# Mutating a minibinder against an AlwI family restriction endonuclease

The target is an AlwI family type II restriction endonuclease from Helicobacter, possibly just one domain of it.

Target sequence: MFATQYSKEQIYHELSVLTSKNKTSKDEILRFIPEPVRFEFLTTIALRQHFKDLEVMPNYSIDDEGLPKCFAGGNKPDIVCKDKESESIIEVSLICGRGQVNNELLPITRHLKEMIESLKDSPTKLCYFAIFIAPKIYEDSKIYVEFIKYKENLDIKNLEILEFIQNIKIAYKQDKTIKNLCKKKG

Starting binder sequence: DDDEFIDAFMEFLRVYARLAPSGSAELDAAYEYYKDFALNYLDKASDAEKRAVVEEMRRDVERFKRKLQ

Modelled complex:
């Protein structure tokens, strides 16, 4: 599994590369993976490395060598995560501007509602949430997630890539679950 | 286009948030309608349908803003 091939420090570096202007990886393998797919791949690895009992289910296909292929087409759902206490959707996007609400957060809201509805008859009491990760979070995106929590009682967390890196480091050191990423620590 | 819809929708949410303490069935019904369109129909709608909803939403925003005066 590629999660064991890269150190945590290499993953942090490669995620931070996606915040740069050129987003060019110097890694002999990752440099050939298109940036949106690379972001999803790196995020999958990061989640697996930092949360030991977490099932991480990315939605890209892989080739015979275990590397992600290009997009499968259609709707491109990113990552579903499950552990004993939660089921969550992790969406990653390189969009930094006004397209975030329309292209990402509205579909995320729909997918989260569908996930909750499909599990409503389960006897298991799970926490459901979504995390949206981008290099920068546009102001409308901040307003949107606060409003949706207020009006629809849906938990959607915006994280910049650098915040994500910091939060998974903290969660790993404190032996916390993925649910901790949805919470703000003061 | 989708940018125009999002601008109108975000303005509606801002107006709704300011009026929500007063509450009204009309305001809540408008919210449910535009939310449903955003979540379930925006990606399927024609350009003409999107423009019609944007115009309707902007008229509602202006009507509701008068209640803030």
């Amino acid at each position: 599994m590629f999660a064991t091939q890269y150190s945590k420090e290499q993953i942090y570096h490669e995620l931070s590369v996606l915040t740069s202007k050129n987003k060019t990886s110097k890694d002999e393998i990752l440099r050939f993976i298109p940036e949106p797919v690379r972001f999803e791949f790196l995020t999958t690895i990061a989640l697996r490395q930092h949360f030991k009992d977490l099932e991480v289910m990315p939605n890209y296909s892989i080739d015979d060598e275990g590397l992600p292929k290009c997009f499968a087409g259609g709707n491109k759902p990113d990552i579903v995560c499950k552990d004993k206490e939660s089921e969550s959707i992790i969406e990653v996007s390189l969009i930094c501007g006004r397209g975030q609400v329309n292209n990402e957060l509205l579909p995320i809201t729909r997918h989260l509602k569908e996930m909750i509805e499909s599990l409503k008859d389960s006897p298991t009491k799970l926490c459901y949430f979504a995390i949206f990760i981008a290099p920068k979070i546009y102001e409308d995106s901040k307003i949107y997630v606060e409003f949706i929590k207020y009006k629809e009682n849906l938990d959607i967390k915006n994280l910049e890539i650098l915040e994500f890196i910091q939060n998974i480091k903290i969660a790993y050191k404190q032996d916390k679950t993925i649910k901790n990423l949805c919470k703000k620590k003061g | 286009d989708d940018d125009e819809f999002i601008d109108a929708f975000m303005e509606f949410l801002r107006v709704y948030a300011r009026l929500a303490p007063s509450g009204s069935a009309e305001l809540d019904a408008a919210y449910e309608y535009y939310k449903d369109f955003a979540l379930n129909y925006l990606d399927k709608a024609s350009d003409a349908e999107k423009r019609a909803v944007v115009e309707e939403m902007r008229r509602d925003v202006e009507r509701f803003k008068r209640k803030l005066q």

Nothing here is measured: every structure and every effect on binding is a model's prediction.

## Arginine in place of Leu39

In silico, this candidate's affinity declines relative to the parent sequence. In the binder's second helix, Leu39 packs against the target's Leu106 and Thr109 and makes a backbone hydrogen bond to Arg110. The candidate has no reliable docked structure, but arginine probably suits the greasy patch poorly and brings positive charge near the target's Arg110 and Lys113.

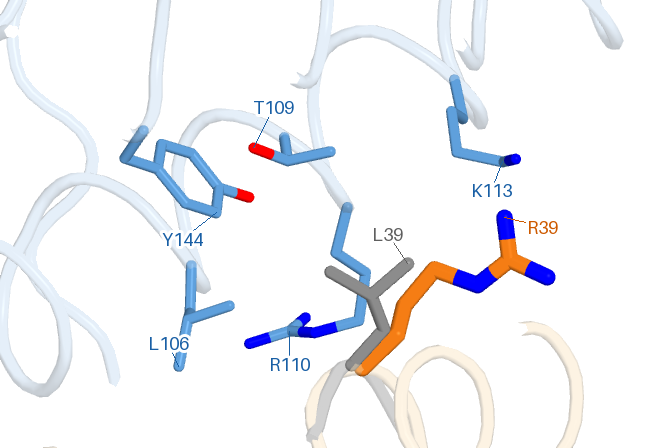
Arginine (orange) in place of Leu39 (gray), overlaid on the parent's pose near target Leu106, Thr109, Arg110 and Lys113 (blue). These views use one predicted model apiece and draw its polar contacts as dashes; the description keeps to bonds found in a majority of the models.

## Tyrosine in place of Asn40

Against the target, this mutation makes for a better predicted binder and is carried forward. Asn40, also in the second helix, only grazes the target's Arg110, whereas tyrosine packs against it. An aromatic ring makes a good partner for arginine, which may outweigh the packing lost between binder Asp2 and target Asn102, and between binder Lys35 and target Glu152.

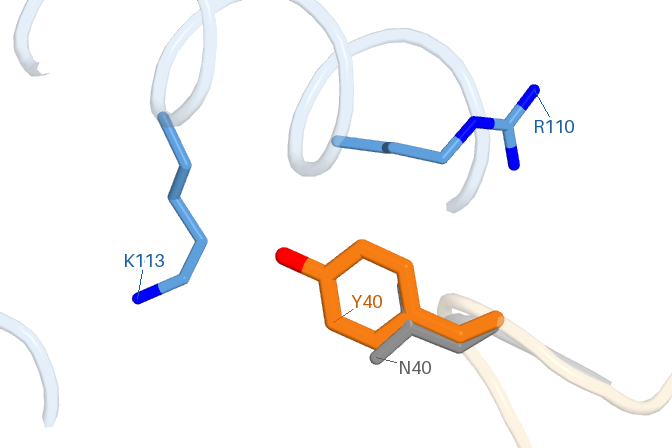
Tyrosine in place of Asn40, with target Arg110 and Lys113.

## Valine in place of Ile6

Predicted affinity stays about the same, so the parent is retained. From the binder's first helix, either side chain rests on the target's Val101 and Asn102, suggesting that isoleucine's extra carbon is dispensable.

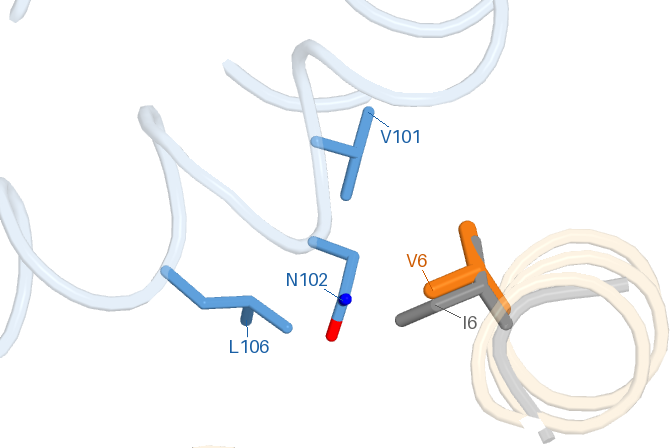
Valine in place of Ile6, with target Val101, Asn102 and Leu106.

## Serine in place of Ala38, valine in place of Leu42

According to the structural model, this pair greatly decreases binding and is dropped. In the second helix, Ala38 packs on the target's Leu106, which Leu42 just brushes. The candidate cannot be placed with confidence. Serine adds polarity beside a hydrophobic residue, and valine is shorter and less suited to helices, so either could be responsible.

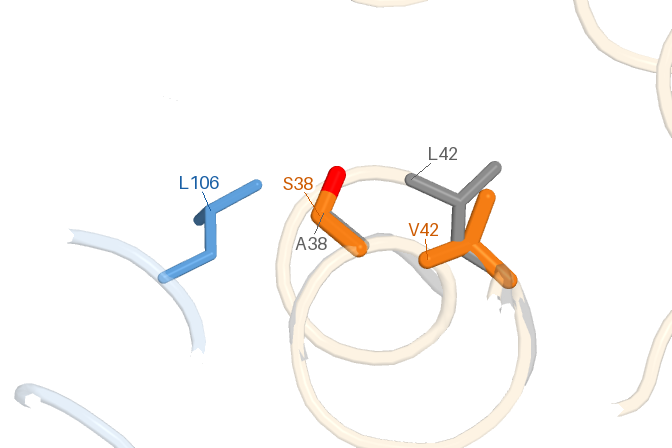
Serine in place of Ala38 and valine in place of Leu42, with target Leu106.

## Serine in place of Met10, methionine in place of Glu32

For this pair, the model expects binding to fall sharply. Met10 reaches from the first helix to the target's Asp140, Ile143 and Tyr144, while Glu32, in the second, sits near the like-charged target Glu152. No dependable complex emerges. Losing Met10's packing plausibly costs more than easing the repulsion gains, though the effects are not separated.

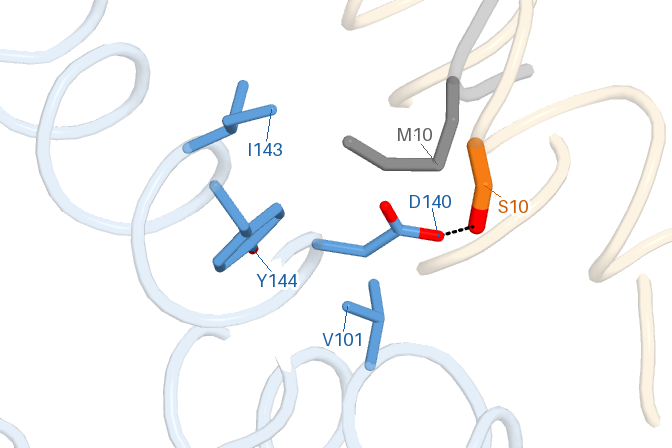
Serine in place of Met10, with target Val101, Asp140, Ile143 and Tyr144.

## Phenylalanine in place of Met10, asparagine in place of Arg14

The predicted direction for binding is steeply downward, and the binding arrangement becomes uncertain. A rigid ring may not fit where flexible Met10 does, and neutral asparagine cannot reproduce the salt bridge from binder Arg14 to target Asp140. Neither mutation can be blamed alone.

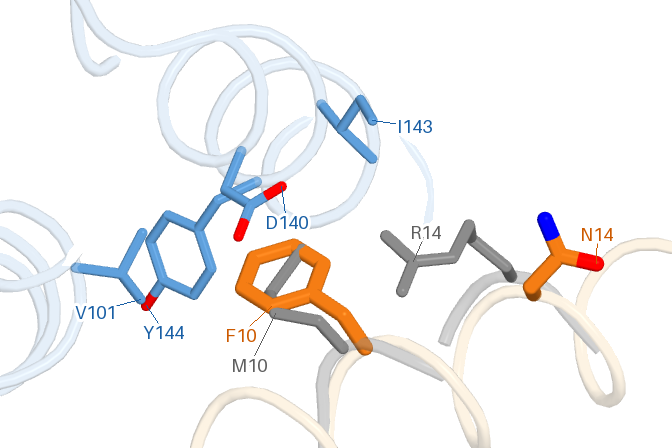
Phenylalanine in place of Met10 and asparagine in place of Arg14, with target Val101, Asp140, Ile143 and Tyr144.

## Valine in place of Ile6, asparagine in place of Leu13

In silico, affinity drops below the parent's. Val6 keeps its contacts, binder Asp2 regains packing on target Asn102, and Asn13, in the first helix, still touches the target's Phe147. Since valine alone changes little, asparagine is the likely cause: a polar amide is a poorer partner than leucine for that ring.

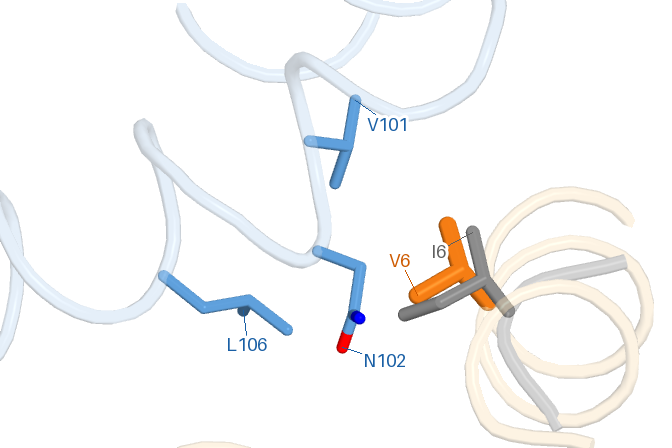
Valine in place of Ile6, with target Val101, Asn102 and Leu106.

## Tryptophan in place of Ala38

This mutation makes for a much worse predicted binder, with no trustworthy placement on the target. Alanine's methyl group already reaches the target's Leu106, so there is probably too little room for tryptophan.

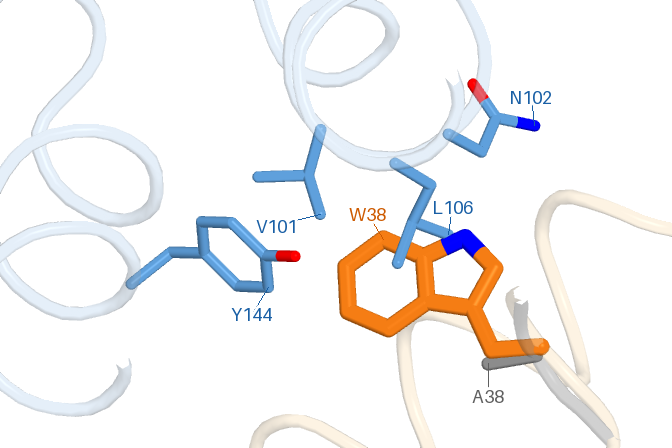
Tryptophan in place of Ala38, overlaid on the parent's pose near target Val101, Asn102, Leu106 and Tyr144.

## Proline in place of Ala17

Predicted affinity goes up substantially, and the candidate becomes the parent sequence. Ala17 packs on the target's Phe147, whereas proline only skims Phe147 and Tyr150. The new packing comes from its neighbours: binder Arg14 meets target Ile143, and binder Tyr16 meets target Tyr150. Proline often disrupts helices, but here it may reshape the first helix so that these side chains seat better.

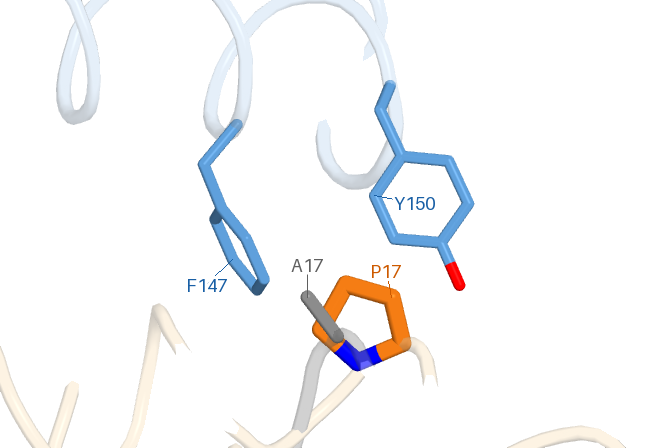
Proline in place of Ala17, with target Phe147 and Tyr150.

## Lysine in place of Arg63

According to the structural model, this mutation leaves binding essentially unaffected, and it is not kept. The position lies in the binder's third helix, where neither side chain has a lasting contact with the target.

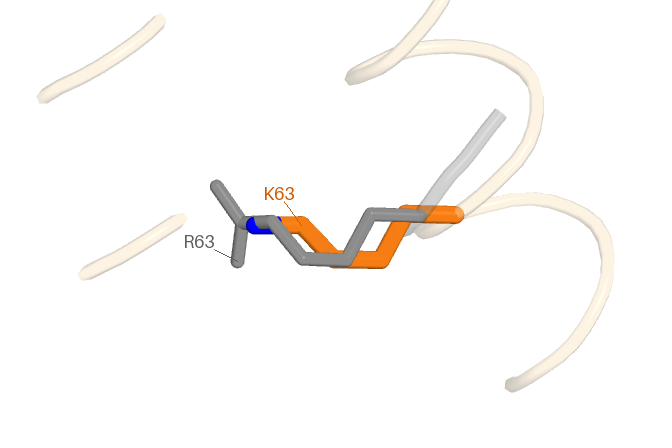
Lysine in place of Arg63, with no target residue close enough to draw.

## Asparagine in place of Asp2, isoleucine in place of Leu13

The model expects binding to rise, and both mutations join the parent sequence. Asp2 hardly reaches the target's Asn102, but asparagine packs against it and forms a hydrogen bond, as paired amides readily do. Isoleucine preserves leucine's hydrophobic contacts with target Tyr144 and Phe147, while binder Tyr16 loses its hydrogen bond to target Lys151. Asn2 shows the more visible gain, but the credit belongs to the pair.

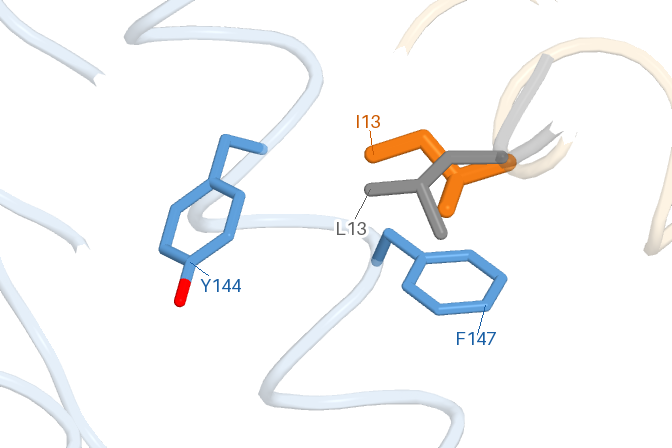
Isoleucine in place of Leu13, with target Tyr144 and Phe147.

## Tryptophan in place of Pro17, aspartate in place of Leu39

Predicted binding heads far downward, and the model settles on no convincing complex. Tryptophan gives up the favorable proline and adds bulk near the target's Phe147 and Tyr150. Aspartate puts a charge where leucine packs on target Leu106, Thr109 and Lys113. As with arginine, position 39 may need hydrophobic packing more than charge, although either mutation could explain this loss.

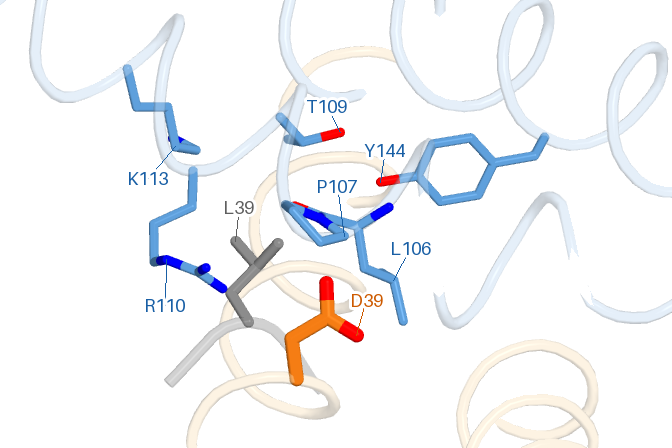
Aspartate in place of Leu39, overlaid on the parent's pose near target Leu106, Thr109, Arg110 and Lys113.

## Tryptophan in place of Ala38, on the updated parent

In silico, affinity falls far below the parent's. This time the ring is placed, against the target's Leu106 and Tyr144, and target Lys151 gains a hydrogen bond from binder Tyr16 and a salt bridge from binder Asp28. However, binder Asn2 lets go of target Asn102, and binder Met10 leaves target Val101. The bulk seems to lever that end of the first helix away, so new contacts need not mean a better fit.

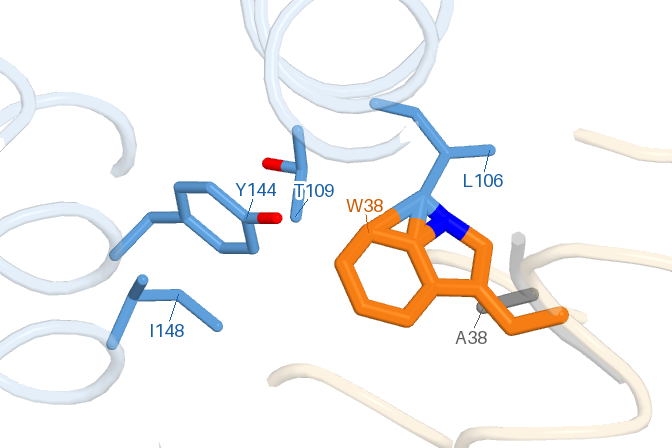
Tryptophan in place of Ala38, with target Leu106, Thr109, Tyr144 and Ile148.

## Asparagine in place of Asp3

This mutation makes for a practically unchanged predicted binder and is set aside. Near the start of the first helix, Asp3 lightly touches the target's loop residue Arg98. Asparagine packs against it, but giving up the complementary charge may cancel any benefit.

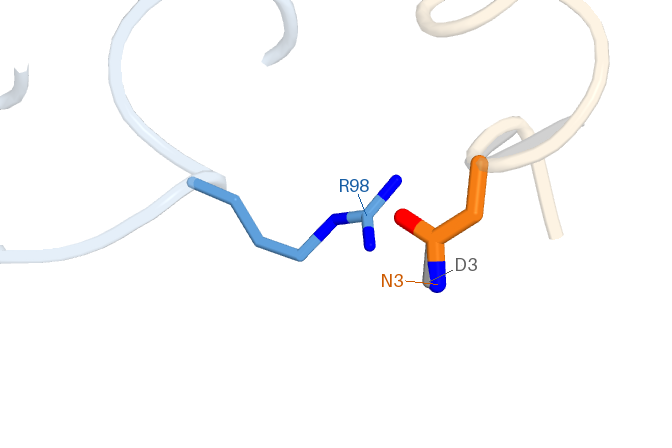
Asparagine in place of Asp3, with target Arg98.

## Glutamate in place of Asp7

Predicted affinity stays roughly level, and the parent stands. Asp7 forms a salt bridge with the target's Arg98, while the longer glutamate holds no consistent contact. That bridge apparently contributes little.

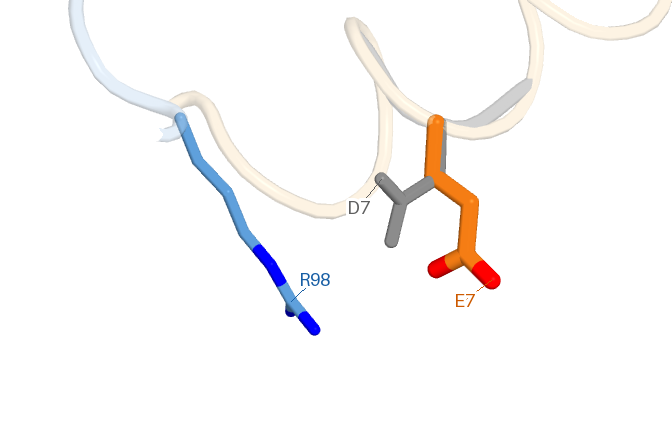
Glutamate in place of Asp7, with target Arg98.

## The final design

The best design carries Asn2, Ile13, Pro17 and Tyr40. It has a confidently modelled interface and is predicted to bind far better than the start.

Final binder sequence: DNDEFIDAFMEFIRVYPRLAPSGSAELDAAYEYYKDFALYYLDKASDAEKRAVVEEMRRDVERFKRKLQ

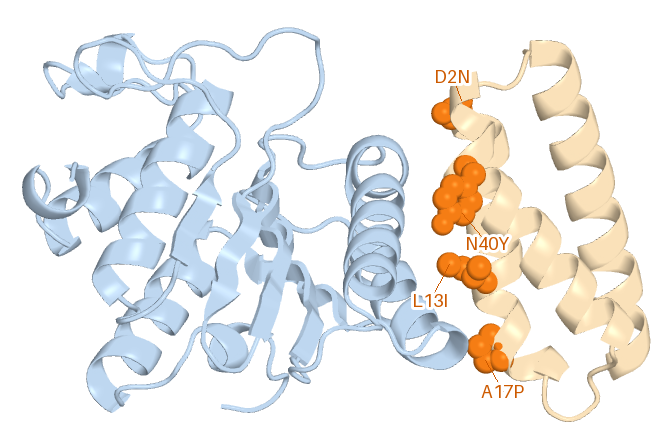
The final complex, with the target pale blue, the binder pale orange and the mutated side chains as orange spheres.

## What this target wants from a binder

The predictions favor two helices presenting well-fitted hydrophobic side chains. In the first, the binder wants isoleucine or valine at 6 against target Val101 and Asn102, and leucine or isoleucine at 13 against target Tyr144 and Phe147. Proline at 17 gives the largest predicted gain. Binder Met10 against target Ile143, Arg14 against target Asp140, and Asn2 against target Asn102 all look worth keeping, though none is tested alone.

In the second helix, the predictions favor small Ala38 and hydrophobic Leu39 against the target's Leu106, and aromatic Tyr40 against its Arg110. Binder Tyr16 and Tyr31 cover target Phe147 and Lys151, and binder Lys35 pairs with target Glu152, but these positions are never varied.

The predictions argue against bulk at binder position 38, charge at 39 and a polar side chain at 13. Conservative changes at 3, 7 and 63 make little difference.